Side-chain swaps in a minibinder against an FkbM methyltransferase domain protein

The starting design was a 64-residue minibinder with two helices lying against its target, a methyltransferase FkbM domain-containing protein from Bacteria candidate phyla. All structures and binding outcomes here were computed, and none was measured in an assay.

Target: MHARLWKQLFRKSFSQSWEDTIIDKLLANKKNGFYVDIGAYDPHRFSNTKKFYMQGWNGINIEPDVINFEKFVKERKRDINLNIGIGQKPQNIVFYKFIPDTLSTFSENEAKKYKKSGYKLIGAKKVPVKSLDSILSKYRKNKNIDFMSIDTEGYDLEVLKSNNWQKFRPKVVCIETYSHNKKEGKRKRNSEVMNFLENNGYKLYAHTGPNSIFVNKGYE

Starting binder: KKKKLDPITIATIAVLLEKIVEFLEALKEKGLPLTKEDIKQILKALEVIISIIEHNPYDEDDEE

Folding the sequences together gives this model.
């Protein structure tokens, strides 16, 4: 594969499947906007927000993995970077980092199971878990939220439920909707996530692969 | 009567198609082969375009 050539032709695109290019068009190439990235992962590779950061945007990056969080501290100095998890109930819990990253978990029972199965545990740190409502109430500073990205490896519905959708309404939401039902060999969309957004006034715009892009009906 | 695809959606599709064309032209210019993995990437881009169209249908009456 000519991956370097793809990267060169998609200059200013850093997302996995052109999500940032699509979202940039949906937002009319806005400069200096505001994003919220829950499960931010990496500030450059497969980033839904790097393109916008380079366009003068700033935002909130939420990453429970301390190793990944520290990359944001270095690379996203204009942003608010938080080493926390998002959920409905405030608490402090240990985040267990594994290889591959898809096994990383807040569940002690799952972490023990993965260790017994021979997967490599590479980090375990206690992180606070806070609601999206509380975080946006504290850090949004009256900015409109142009774009919200959610990819938390199985906790996306919990993240959605932790926001006050009457108060904090991003214009565009990009969220992982694939279900990982490997036993059947099929990739299905998580209907609870999709129904939640549709019931809160969002319209599905496109599936890009694992991700789906939703637009606030009030913004077309 | 049905409505046309909105201009933002048309522009989005056009950008994605343009990037596919630019990639193919770059392979030709550099004398590089089109690999199986390159075809997979092109198919993924086309699936995104299809999804955009499926969820944002155009006005059928405007095709006349």
């Amino acid at each position: 594969m000519h991956a370097r050539l793809w990267k060169q032709l998609f200059r200013k695109s850093f997302s996995q499947s052109w999500e940032d290019t699509i979202i940039d068009k949906l937002l009319a190439n806005k400069k200096n906007g505001f994003y919220v990235d829950i499960g931010a992962y990496d500030p450059h590779r497969f980033s839904n927000t790097k393109k916008f950061y380079m366009q003068g945007w700033n935002g909130i990056n939420i990453e429970p993995d301390v190793i990944n969080f520290e990359k944001f501290v270095k690379e996203r100095k204009r942003d608010i970077n938080l080493n926390i998890g998002i959920g409905q109930k405030p608490q402090n819990i240990v985040f267990y980092k594994f290889i591959p990253d898809t096994l990383s978990t807040f569940s002690e029972n799952e972490a023990k199971k993965y260790k017994k199965s021979g997967y490599k545990l590479i980090g375990a740190k206690k992180v606070p878990v806070k609601s999206l409502d509380s975080i946006l109430s504290k850090y949004r500073k009256n900015k409109n939220i142009d774009f919200m990205s959610i990819d938390t490896e199985g906790y996306d519905l919990e993240v959605l439920k932790s926001n006050n959708w009457q108060k904090f309404r991003p214009k565009v939401v990009c969220i992982e909707t694939y279900s990982h039902n490997k036993k059947e060999g099929k990739r299905k969309r998580n209907s609870e996530v999709m129904n939640f957004l549709e019931n809160n006034g969002y319209k599905l715009y496109a599936h890009t692969g694992p991700n789906s892009i939703f637009v606030n009906k009030g913004y077309e | 009567k049905k409505k046309k695809l909105d201009p933002i959606t048309i522009a989005t599709i056009a950008v994605l198609l343009e990037k596919i064309v630019e990639f193919l032209e770059a392979l030709k210019e550099k004398g590089l082969p089109l690999t199986k993995e390159d075809i997979k990437q092109i198919l993924k881009a086309l699936e995104v375009i299809i999804s955009i169209i499926e969820h944002n249908p155009y006005d059928e009456d405007d095709e006349e």

The binder's first helix rested on target Trp18, Ile22, Lys25 and Leu26 and reached the target's N-terminal stretch, from His2 to Phe10. Its second helix ran from that same stretch to the target strand at Lys203 to His207. Each round made several swaps in the binder and was compared with the parent sequence, meaning the best design up to that point.

1. Ile42Ser + Ile52Arg replaced side chains that rested on target Trp6 and Tyr205, respectively. The result was a large predicted loss, and the binder could not be placed reliably. Putting polar or charged groups against aromatic rings probably cost hydrophobic contact, though either swap could have been responsible.

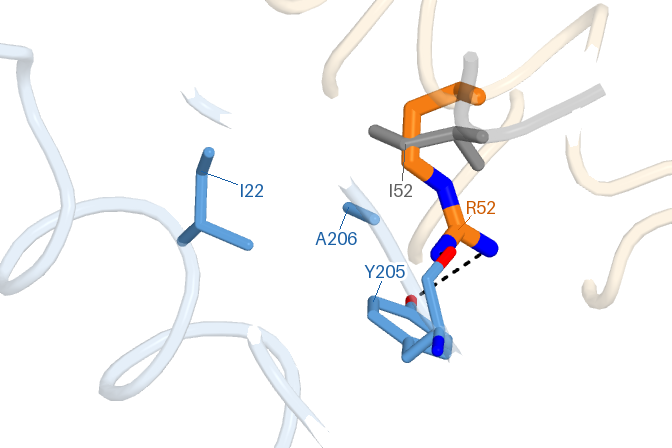
Ile52Arg near target Ile22, Tyr205 and Ala206, with the old side chain gray, the new one orange and target residues blue. In every panel, a dashed line is a polar contact in that particular model; only those that persist from model to model count as bonds in the text.

2. Phe23Val + Leu32Lys + Asn56Glu came next. Phe23 had nestled among target His2, Leu5, Trp6 and Leu9, Leu32 had touched His2, and Asn56 had hydrogen-bonded to the backbone of target Tyr205. This variant was predicted to bind far more weakly. No dependable binding geometry emerged, perhaps because both ends of the interface were disturbed at once.

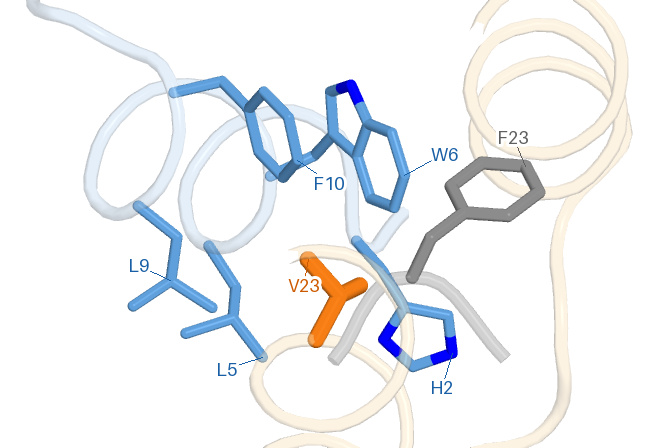
Phe23Val beside target His2, Leu5, Trp6, Leu9 and Phe10.

3. Lys30Gln + Glu37Tyr altered residues touching target Leu5 and Met1. Predicted binding was essentially unchanged, and the parent sequence stayed. Tyr37 lay against target His2, Ala3 and Trp6, but Gln30 only grazed Leu5, and binder Leu27 and Leu32 let go of His2. The new and lost contacts may have cancelled out.

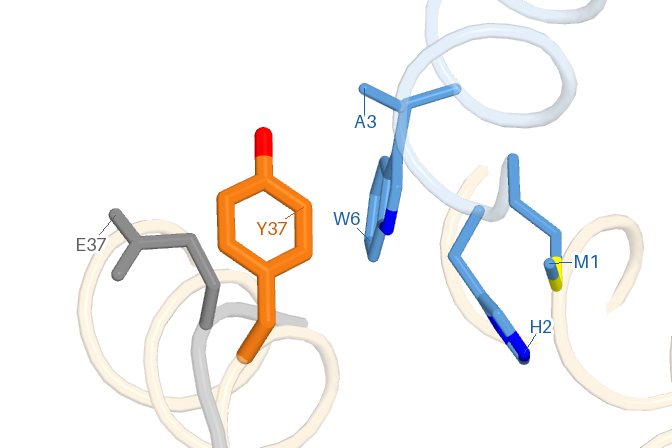
Glu37Tyr with target Met1, His2, Ala3 and Trp6.

4. In Glu25Asn + Ala26Gly, the glutamate had no persistent target contact, while the alanine had sat against target Leu5 and Leu9. The pair gave a predicted gain and became the parent sequence. Asn25 stayed clear of the target and Gly26 just brushed Leu5. Elsewhere, binder Lys19 formed a hydrogen bond to the backbone of target Arg11, Ile20 met target Trp18, and Asp38 bonded to target Trp6. Removing a methyl group may have let the helix settle differently, but the swapped residues' own contacts did not explain the gain.

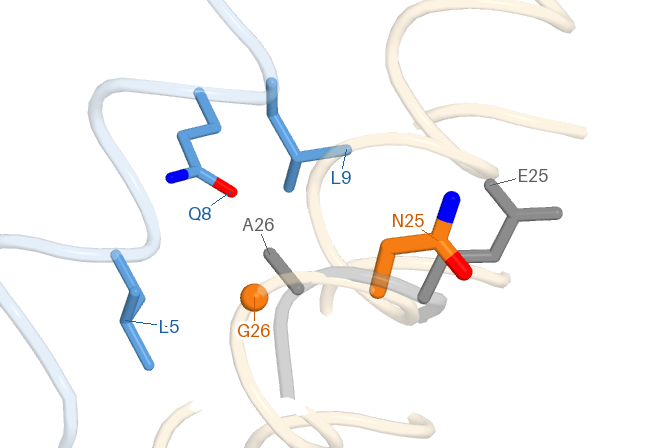
Ala26Gly and Glu25Asn, shown with target Leu5, Gln8 and Leu9.

5. Lys19Tyr + Pro33Thr + Ser51Gln + Asn56Ile changed residues that had hydrogen-bonded to target Arg11, His2, His207 and Tyr205, respectively. A large predicted loss followed, leaving the binder's position uncertain. Isoleucine cannot form the side-chain hydrogen bonds of asparagine, and glutamine may have been too long for the serine's place, but the individual effects could not be separated.

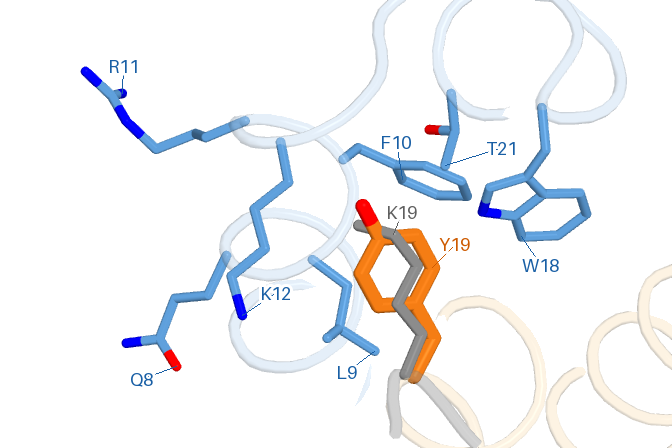
Lys19Tyr among target residues Gln8 to Lys12, Trp18 and Thr21.

6. Before Thr12Val + Lys19Glu, the threonine touched target Ile22 and Lys25, and the lysine lay along target Leu9 and Trp18 while bonding to the Arg11 backbone. The variant was predicted to bind more tightly, so both swaps were kept. Val12 added contact with target Leu26, and Glu19 rested against target Phe10. Valine is shaped like threonine with a methyl in place of the hydroxyl, which plausibly suited this greasy patch. Glutamate may also have been more welcome near target Arg11 and Lys12, although it showed no salt bridge.

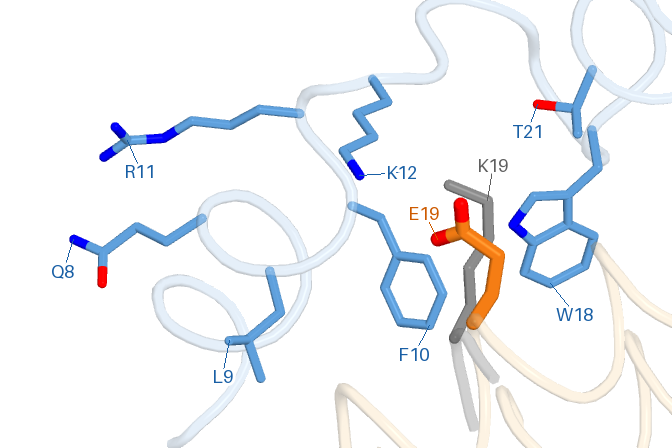
Lys19Glu with target Gln8 to Lys12, Trp18 and Thr21.

7. Leu34Phe + Lys44Arg + Ala45Ile combined a loop residue lacking regular target contact with helix residues that both touched target Trp18. This brought a predicted gain and a new parent sequence. Phe34 remained off the interface, Arg44 stayed on Trp18, and Ile45 reached both Trp6 and Trp18 of the target. Binder Glu19 shifted to Trp18, and Glu22 met target Lys12. Filling space between the tryptophans was a likely contributor, though Ile45 was never tried alone.

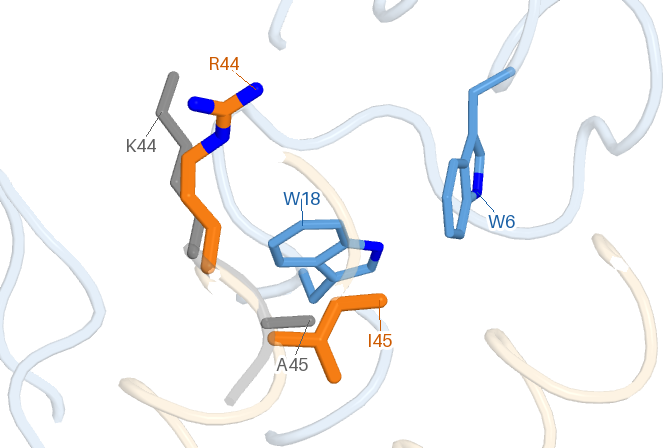
Lys44Arg and Ala45Ile next to target Trp6 and Trp18.

8. Val12Trp + Glu22Phe + Asn56Gln followed. Val12 had been surrounded by target Ile22, Lys25, Leu26 and Tyr205, Glu22 had a salt bridge to target Lys12, and Asn56 bonded to target Lys203 and Tyr205. Predicted binding fell sharply, with no trustworthy arrangement of the complex. Tryptophan was probably too bulky for the valine's niche, and phenylalanine could not supply the charge pair.

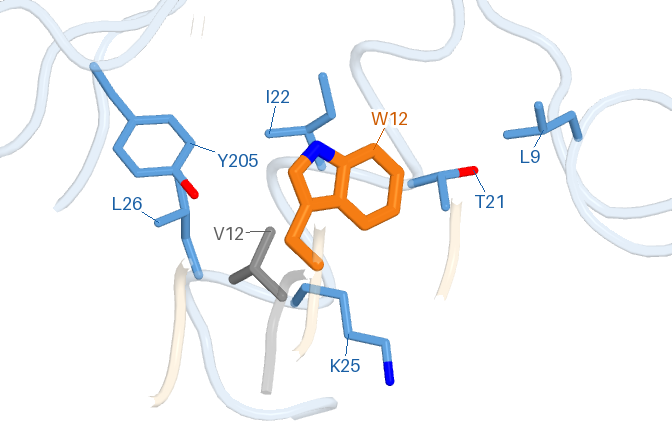
Val12Trp amid target Leu9, Thr21, Ile22, Lys25, Leu26 and Tyr205.

9. With Gly26Phe + Ile45Val + Ser51Tyr, the outgoing glycine had skimmed target Phe10, the isoleucine had spanned both tryptophans, and the serine had bonded to the backbone of target His207. The outcome was a large predicted loss. Phe26 touched target Leu5, Val45 retained only Trp18, and Tyr51 spread over target His207 to Gly209 without the hydrogen bond. The binder's first helix also lost contacts with target Lys12, Trp18 and Tyr205, suggesting that the added rings displaced it.

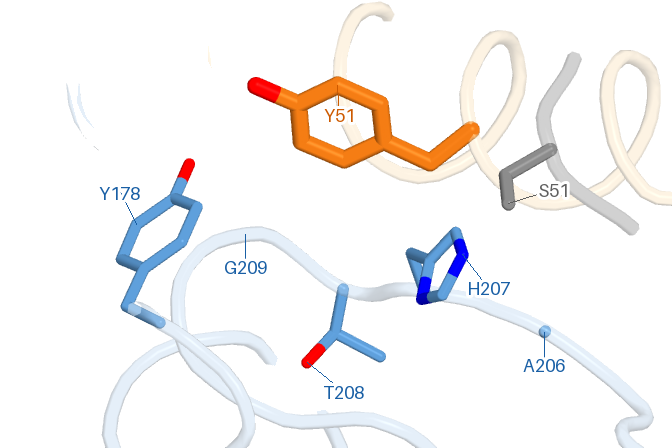
Ser51Tyr near target Tyr178 and Ala206 to Gly209.

10. Ile8Tyr + Glu18Trp + Phe23His exchanged an isoleucine on target Leu26, a glutamate with no lasting contact, and a phenylalanine on target Trp6 and Phe10. The design was predicted to bind much more weakly. Tyr8 only skirted target Lys25, Leu26 and Ala28, and the binder's new Trp18 found no partner. His23 kept both aromatic neighbours, but its more polar ring may have suited them less well.

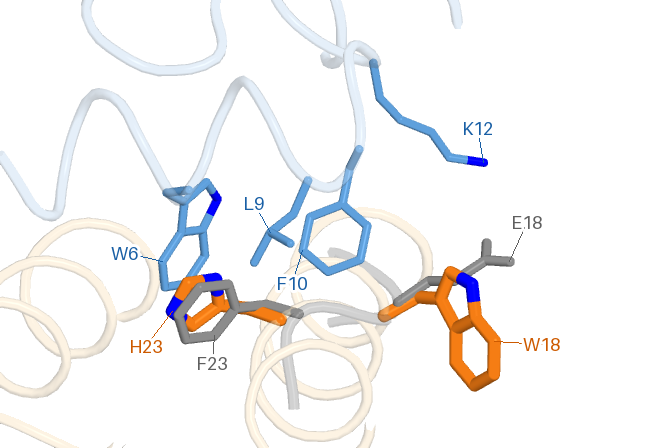
Phe23His and Glu18Trp with target Trp6, Leu9, Phe10 and Lys12.

11. Leu16Ile + Phe23Tyr involved the leucine against target Trp18 and Ile22 and the same phenylalanine on Trp6 and Phe10. Though chemically conservative, the pair produced a large predicted loss. Ile16 kept only target Ile22, and Tyr23 moved over to target Lys7. Altered branching and an extra hydroxyl may each have spoiled a close fit against the aromatic residues.

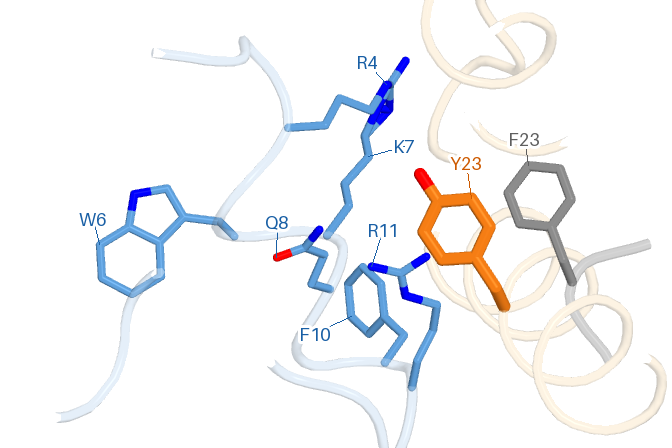
Phe23Tyr beside target Arg4, Trp6, Lys7, Gln8, Phe10 and Arg11.

12. Glu18Gln + Leu27Ile + Lys30Arg + Asp38Ile acted at the margins. Glu18 had no steady partner, Leu27 and Asp38 lightly touched target Phe10 and Trp6, and Lys30 rested on target Leu9. There was no real predicted change, and the swaps were dropped. Ile27 still grazed Phe10, while the other new side chains made no regular contact, so these positions appeared fairly tolerant.

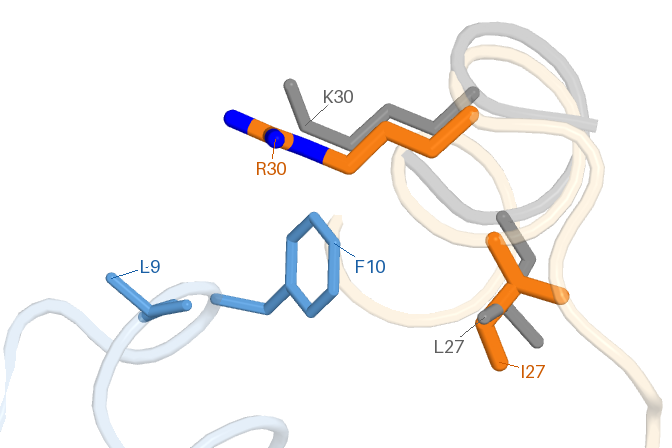
Lys30Arg and Leu27Ile near target Leu9 and Phe10.

13. In Thr35Ser + His55Asn, the threonine had brushed target His2, and the histidine had touched target Leu204 while its backbone bonded to target Lys203. Predicted binding held level, leaving the parent sequence in place. Ser35 settled against His2, and Asn55 preserved the histidine's contacts, presumably because a backbone hydrogen bond needs no particular side chain.

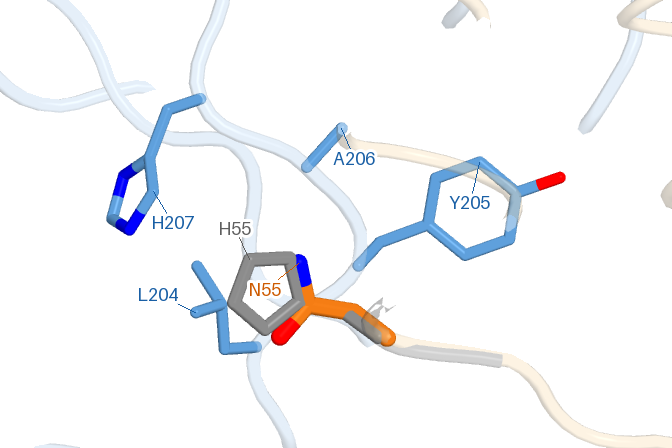
His55Asn along target Leu204, Tyr205, Ala206 and His207.

14. Val15His + Leu32Ala + His55Phe replaced a valine on target Thr21 and Lys25, a leucine just reaching target Leu9, and that same histidine. A large predicted loss resulted. His15 kept the valine's partners, and Ala32 lost contact. Phe55 lay on target Leu204 and His207, but the backbone bond to Lys203 was gone. Larger rings may have shifted the binder enough to break it.

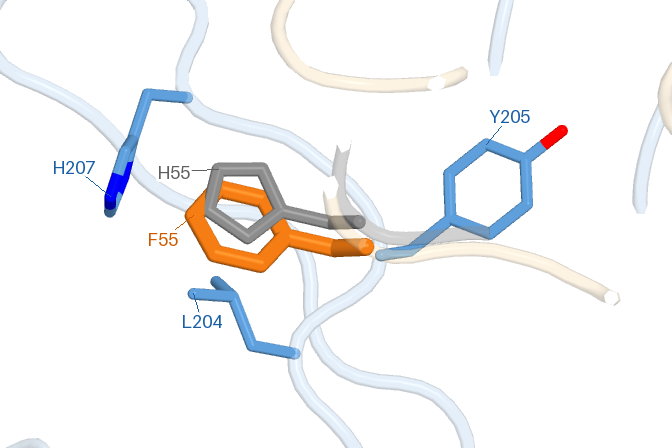
His55Phe with target Leu204, Tyr205 and His207.

15. Val15Ala + Glu18Met + Glu22Asp + Val48Ile changed the valine on target Thr21 and Lys25, the uninvolved glutamate, the salt-bridge partner of target Lys12, and a valine on target Thr208. The variant was predicted to bind more tightly and was kept. Ala15 touched only Lys25, Met18 had no consistent partner, Asp22 preserved the salt bridge, and Ile48 reached target Ser17 as well as Thr208. Trimming one site while filling another may have improved the fit.

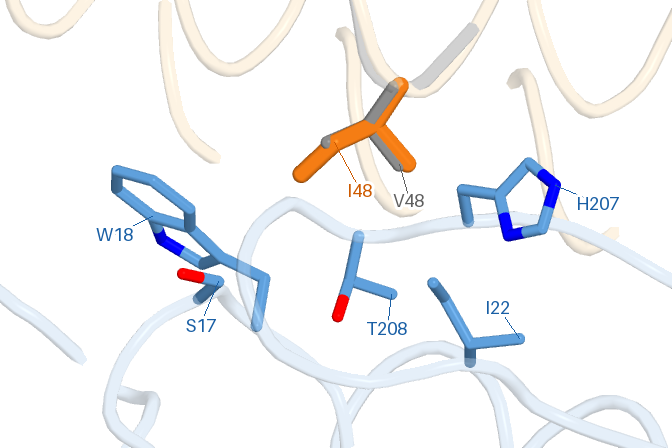
Val48Ile among target Ser17, Trp18, Ile22, His207 and Thr208.

That design, carrying the swaps from rounds 4, 6, 7 and 15, was the overall best. It had a confidently modelled interface and a large predicted gain over the start.

Final binder: KKKKLDPITIAVIAALLMEIVDFLNGLKEKGLPFTKEDIKQILRILEIIISIIEHNPYDEDDEE

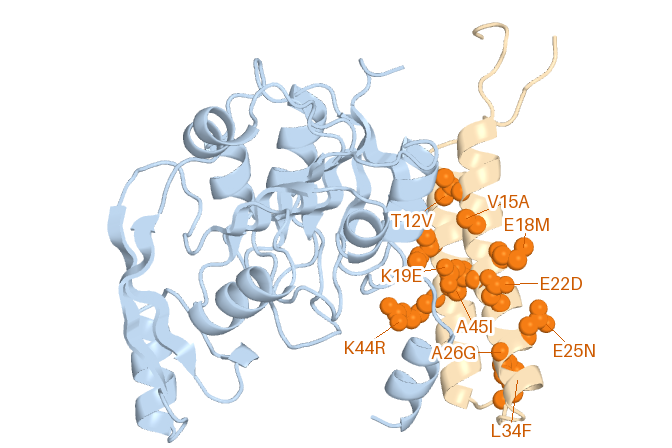
The final complex, with the target pale blue, the binder pale orange and side chains that differ from the start as orange spheres.

Since swaps always came in groups, the lessons for single positions are inferences. The predictions favored compact hydrophobic side chains on the target's Ile22, Lys25 and Leu26 surface, supplied by binder Ile8, Val12, Ala15 and Leu16. They also favored covering target Trp18 with Leu16, Arg44 and Ile45, keeping Phe23 against target Phe10, and placing Ile48 and Ile52 on target Thr208 and Tyr205.

Among polar contacts, the predictions favored an acid at binder position 22 facing target Lys12, and hydrogen bonds to the target strand from Thr9, Ser51, Asn56 and the backbone of residue 55. Changes to avoid, because they appeared only in large predicted losses, were replacing binder Phe23, Ser51 or Asn56, making position 42 or 52 polar, and putting bulky rings at positions 8, 12, 15, 19 or 26.